# Fitting a minibinder to a bacterial Greek key protein

How can a small helical protein grip a surface of β-strands where charged and greasy side chains lie side by side? Arginines, a glutamate, aliphatic groups and aromatic rings share this site, and a partner must cover the nonpolar parts without stranding charges or hydrogen-bonding groups. The target is a bacterial beta/gamma crystallin 'Greek key' domain-containing protein, and the binder has 64 residues.

Target sequence: MKSKTTAFAIGAALALGIGANANAGTHTMFPVTINDPAMFADGDVSFVHNTPDVVQILYCESQGTSARCVARNLGLLVRSCSTANPAHLAAIHSIGTDSYVRFSWNAAGQCTLVIVRNGSLTVPKA

Starting binder: SRERRRRLASDFDDYLFRNPAPDVNAAAEKFLKSAAARGPAPADFPPNEFLDLFFRFERERMRQ

Folding the sequences together gives this model.
Amino acid sequence: MKSKTTAFAIGAALALGIGANANAGTHTMFPVTINDPAMFADGDVSFVHNTPDVVQILYCESQGTSARCVARNLGLLVRSCSTANPAHLAAIHSIGTDSYVRFSWNAAGQCTLVIVRNGSLTVPKA
Amino acid sequence: SRERRRRLASDFDDYLFRNPAPDVNAAAEKFLKSAAARGPAPADFPPNEFLDLFFRFERERMRQ
Repeated sequence: MKSKTTAFAIGAALALGIGANANAGTHTMFPVTINDPAMFADGDVSFVHNTPDVVQILYCESQGTSARCVARNLGLLVRSCSTANPAHLAAIHSIGTDSYVRFSWNAAGQCTLVIVRNGSLTVPKA
Repeated sequence: SRERRRRLASDFDDYLFRNPAPDVNAAAEKFLKSAAARGPAPADFPPNEFLDLFFRFERERMRQ
């Protein structure tokens, strides 16, 4: 947490730099987006988890050989897809607290693409 | 009751598995109309309130 915080640059580094915050790298803060014409939803899991609203939801649940991803945006639209494709399952199993997640669907409710991006670009968990 | 609501949410989870569709708002509305006709759900359960209940059940299940 650093957030409003601060940073403390200290002459002797020490006391200090809690400020870490002044030196944070680049990151994104994507809320849940649902794009019905393009048939996908996405968001940054940590950012969605930490939003002040009690509305937005983004997750994928795996049962080992199948999974379902679900998104709800601030407008209360809820979209989902299901999959048993091993490539989608591999991406879903890599989701962590800082992941960007995107899933696409077809009219039958099957996932057609699952993208998980892990790394420093997403907002850290608070 | 809480137990009845939990069973309704579990039934909806099964419904989504058997009837995959990307529009969950529409799926909830259709499910609730069918459940109301059979008796386990109120005749006018608002779909967005039901979905809040469903997601609360999902969060509780993950903690246990």

All structures and binding effects described here are computed, not measured. Every mutation is in the binder, and each trial is compared with the best design so far.

## Trial 1

Problem: What do F17W in helix 1 and D44G in a loop do to the starting design?

Solution: They are predicted to strengthen binding, and both are carried forward. F17 only grazed target R68, whereas W17 rests against target Q63, A67 and R68, plausibly because its broader ring spans more surface. Binder P20 also settles onto target S82 and G109, although binder D13 now lies near the similarly charged target E61. Position 44 has no lasting contact before or after, but glycine could still contribute through the loop's shape.

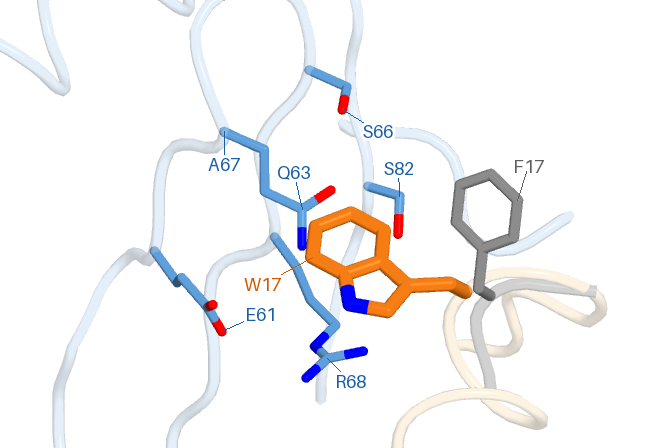
F17W beside target Q63, A67 and R68, with the old side chain gray, the new one orange and target residues blue. Throughout, dashed lines are the polar contacts of just the one model drawn; some don't hold up in repeat predictions, and the text doesn't count them.

## Trial 2

Problem: How does the binder fare with L16R in helix 1 and N25H in helix 2?

Solution: Predicted binding is much weaker, and no reliable complex emerges. L16 lay against target R68, so arginine could bring repulsion. N25 hydrogen-bonded to target R79 and the backbone of target L76 and V78, an arrangement that a histidine ring may not reproduce.

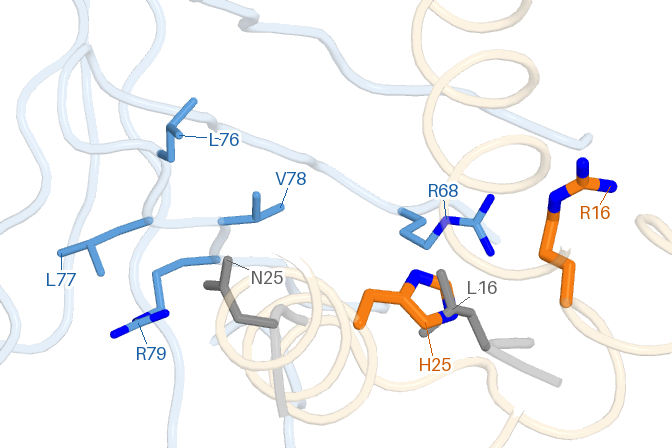
N25H and L16R on the earlier pose, with target R68 and L76 through R79.

## Trial 3

Problem: What follows from W17F in helix 1 together with N25D in helix 2?

Solution: The result is a large predicted loss, with the binder's placement uncertain. Phenylalanine presumably gives up some of W17's reach toward target Q63 and A67, but the starting design docked with F17. That casts suspicion on D25, which matches asparagine's shape yet cannot donate side-chain hydrogen bonds to the target backbone.

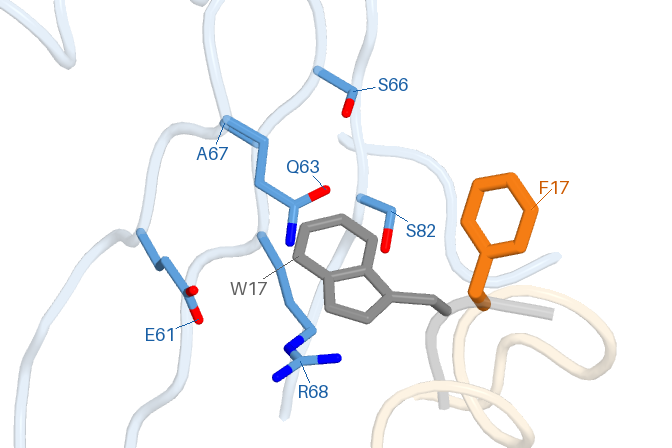
W17F on the earlier pose, near target Q63, A67 and R68.

## Trial 4

Problem: What happens with W17Q in helix 1 and L51I in helix 3?

Solution: This variant is predicted to bind far more weakly and cannot be placed with confidence. Glutamine lacks the broad face that W17 laid against target Q63, A67 and R68. L51 only brushed target R72 and V78, but β-branched isoleucine could disturb its helix.

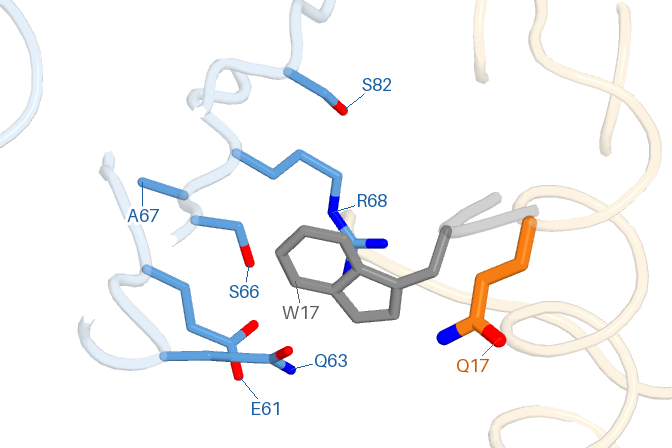
W17Q on the earlier pose, near target Q63, A67 and R68.

## Trial 5

Problem: How do N48M and F54K, both in helix 3, affect binding?

Solution: They are predicted to weaken it sharply, leaving the docking in doubt. N48 rested on target L76, a seemingly reasonable neighbour for methionine. F54 made only slight contact with target Y59 and R68, so lysine may do harm by adding positive charge near that arginine or by loosening the binder's core.

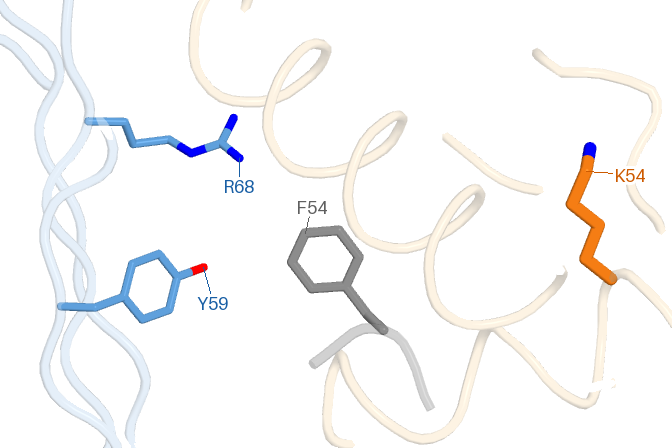
F54K on the earlier pose, with target Y59 and R68.

## Trial 6

Problem: What is the effect of L16A in helix 1 with R61A in helix 3?

Solution: A steep predicted loss follows, without a dependable pose. Alanine shortens the leucine that leaned on target R68 and removes the charge that paired binder R61 with target E61. Either change could be responsible.

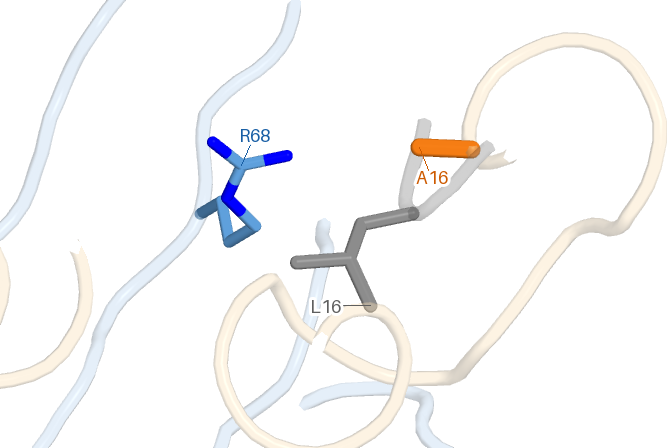
L16A on the earlier pose, beside target R68.

## Trial 7

Problem: What comes of D13S and L16E, both in helix 1?

Solution: Predicted binding is far weaker, and the model finds no convincing fit. Serine removes D13's unfavorable approach to target E61 but also its salt bridge with target R68. Glutamate at 16 might seem a replacement partner for that arginine, yet leucine's nonpolar contact may matter more.

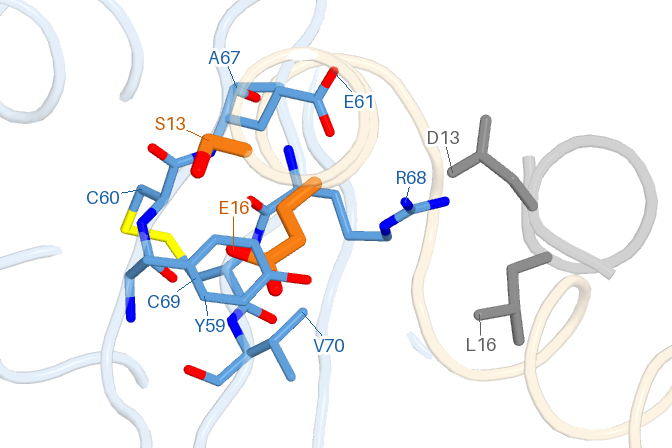
L16E and D13S on the earlier pose, near target Y59, E61, R68 and V70.

## Trial 8

Problem: How does the design respond to A21S in the first loop and F54R in helix 3?

Solution: The pair is predicted to weaken binding greatly, with no trustworthy pose. A21 skimmed target S80 and G109, and F54 skimmed target Y59 and R68, so lost contacts explain little. As in trial 5, a positive charge replaces F54, which suggests that this position prefers a hydrophobic group.

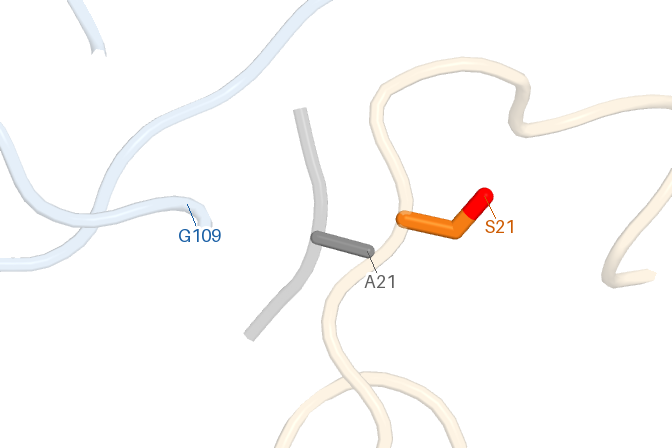
A21S on the earlier pose, next to target G109.

## Trial 9

Problem: What results from W17F in helix 1 and P20G in the following loop?

Solution: The binder is predicted to bind much more weakly, in an uncertain orientation. Position 17 again loses its larger ring, while glycine removes the proline that sat on target S82 and G109. Glycine's flexibility may also unsettle the loop leading to the target's strand.

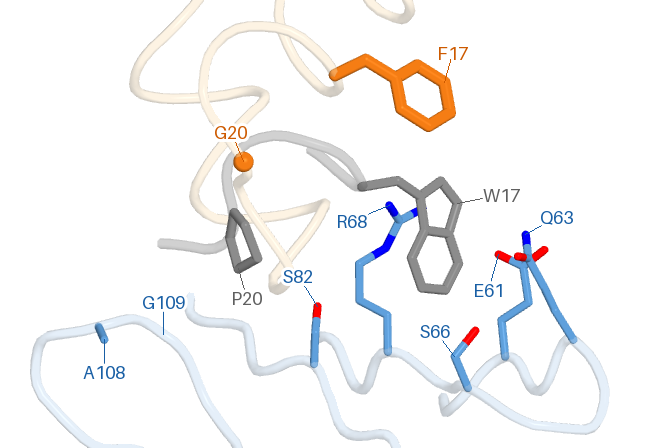
W17F and P20G on the earlier pose, with target Q63, R68, S82 and G109.

## Trial 10

Problem: What do D52E and F55A do in helix 3?

Solution: They bring a large predicted loss and no credible complex. F55 covered target I57, Y59, V70, R72 and V78, a largely nonpolar patch that alanine is too small to fill. That is the likelier cause, though lengthening D52 could also upset its salt bridge with target R72.

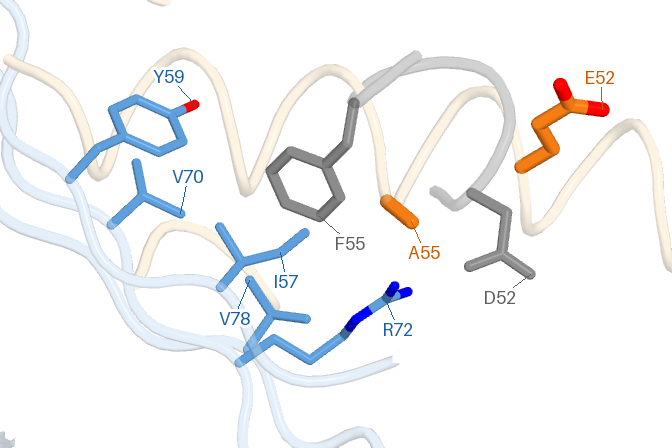
F55A and D52E on the earlier pose, facing target I57, Y59, V70, R72 and V78.

## Trial 11

Problem: How does binding change with D23M in the first loop and E58M in helix 3?

Solution: Predicted binding is much weaker, and the pose is unresolved. Methionine at 58 should ease repulsion from target E61, but methionine at 23 cannot keep aspartate's salt bridge with target R79. That charge pair may outweigh any relief.

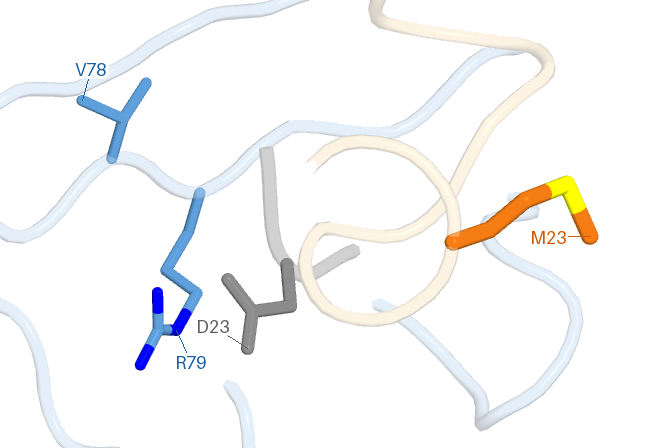
D23M on the earlier pose, beside target V78 and R79.

## Trial 12

Problem: What happens when D13S in helix 1 accompanies L51K in helix 3?

Solution: This combination is predicted to weaken binding severely, with no well-defined docking. Serine again gives up the salt bridge to target R68. Lysine puts a charge where L51 lightly met target R72 and V78, and it might repel the arginine or disrupt the binder's own packing.

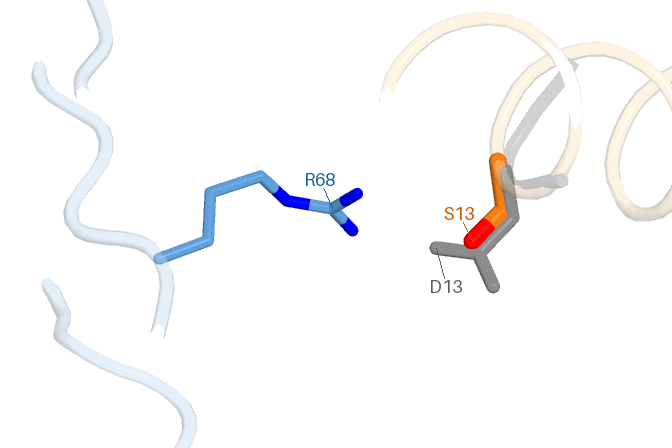
D13S on the earlier pose, near target R68.

## Trial 13

Problem: What is the outcome of D13H in helix 1 and P22Y in the first loop?

Solution: The outcome is a predicted gain, and both mutations are kept. Y22 retains proline's backbone hydrogen bond with target S80 and its contacts with target W105 and A107, while trading target G109 for R79. An aromatic ring plausibly suits a spot bordered by tryptophan and arginine.

H13 only grazes target E61, shedding both the repulsion there and the salt bridge with target R68, so that bridge is dispensable in this setting. Binder W17 gains target S66, while binder P20 leaves target G109 and binder V24 loses its packing on target S80. Neither mutation can be credited alone.

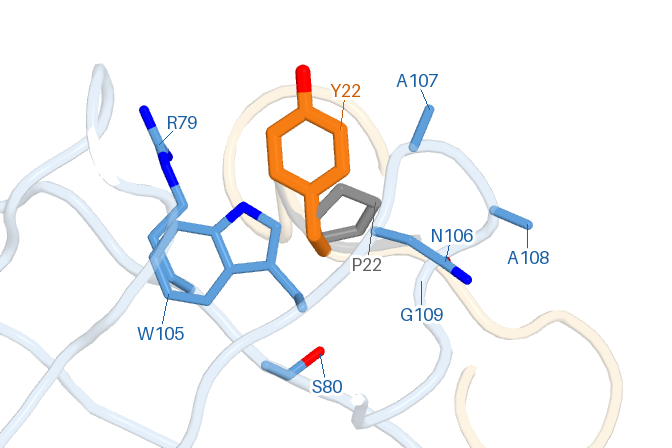
P22Y among target R79, S80, W105 and A107.

## Trial 14

Problem: How do P20D in the first loop and N25P in helix 2 fare?

Solution: They cause a heavy predicted loss, leaving the binder without a reliable position. Aspartate replaces the rigid ring that rested on target S82. Proline at 25 cannot supply asparagine's hydrogen bonds to target L76, V78 and R79, and it may distort the helix.

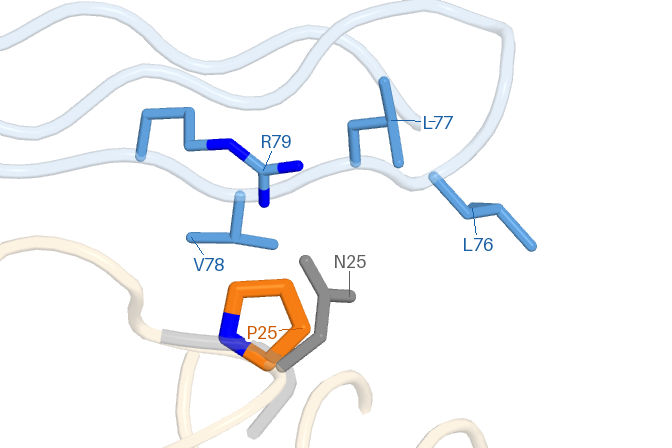
N25P on the earlier pose, along target L76 through R79.

## Trial 15

Problem: What follows from P20I in the first loop and F55Q in helix 3?

Solution: The variant is predicted to bind far more weakly, and its docking is doubtful. Isoleucine stays nonpolar near target S82 but lacks proline's backbone constraint. Glutamine offers a polar amide to the patch around target I57, Y59 and V70, probably a poor substitute for F55's ring.

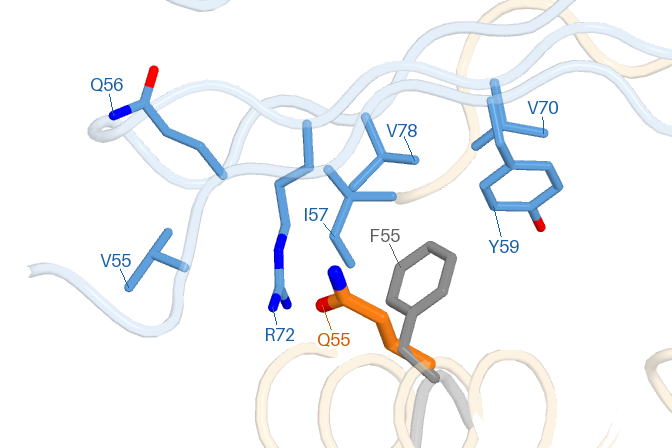
F55Q on the earlier pose, facing target I57, Y59, V70, R72 and V78.

## Trial 16

Problem: What do L16W in helix 1 and N48Q in helix 3 achieve?

Solution: Predicted binding is weaker, though less drastically than in the previous trial. W16 keeps target R68 and adds target V70 and S80, while Q48 rests on target L76 as asparagine did. However, binder W17 loses target S66 and binder F55 loses target R72. The bulkier side chains may nudge established contacts out of place.

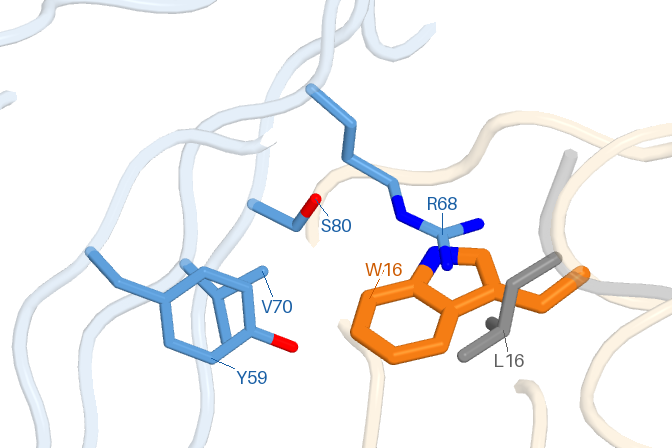
L16W with target Y59, R68, V70 and S80.

## Trial 17

Problem: How does the binder respond to N25L in helix 2 and N48Y in helix 3?

Solution: Together they are predicted to weaken binding greatly. L25 only grazes target V78, having lost asparagine's hydrogen bonds and its packing on target L77. Y48 still meets target L76, and binder P20 and V24 regain target G109 and S80, respectively. The missing hydrogen bonds are the likeliest explanation, consistent with the other substitutions at 25.

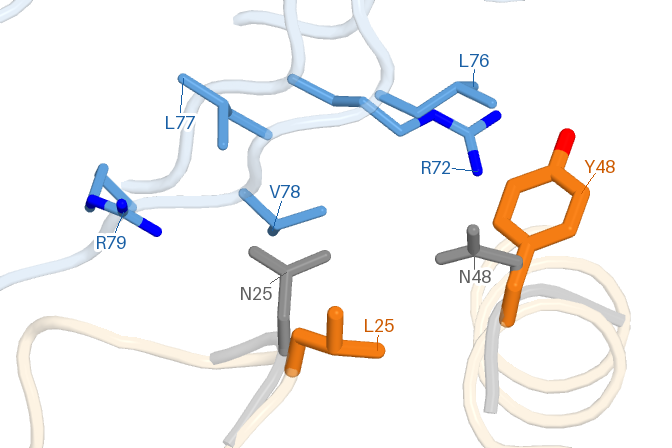
N25L and N48Y beside target R72 and L76 through R79.

## The resulting design

The best design overall comes from trial 13 and carries D13H, F17W, P22Y and D44G. It is predicted to bind far more tightly than the starting design, with a confidently modelled interface.

Final binder: SRERRRRLASDFHDYLWRNPAYDVNAAAEKFLKSAAARGPAPAGFPPNEFLDLFFRFERERMRQ

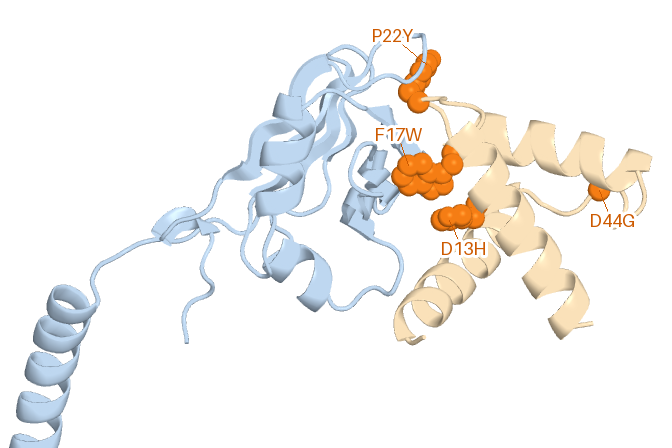
The whole final complex, with the target pale blue, the binder pale orange and side chains changed from the start as orange spheres.

## What this target wants

Because mutations came in pairs, preferences at single positions remain inferences. The predictions favor a binder that hydrogen-bonds along the target's strand, with the backbones of Y22 and V24 meeting target S80 and V78. Next to these, they favor asparagine at 25, whose amide reaches the target backbone and R79.

They also favor aromatic rings at three places: W17 near target Q63, A67 and R68, Y22 between target R79 and W105, and F55 over target I57, Y59, V70 and V78. Binder L16 and P20 provide smaller nonpolar contacts, and N48 rests on target L76. Binder aspartates 23 and 52 pair with target R79 and R72, while position 13 need not be acidic.

The predictions argue against replacing N25 or P20, shrinking W17, making F55 small or polar, and putting positive charge at 16, 51 or 54. At 16, leucine fares better than the smaller, larger and charged alternatives tried, so the favored side chain is one that fits without displacing its neighbours.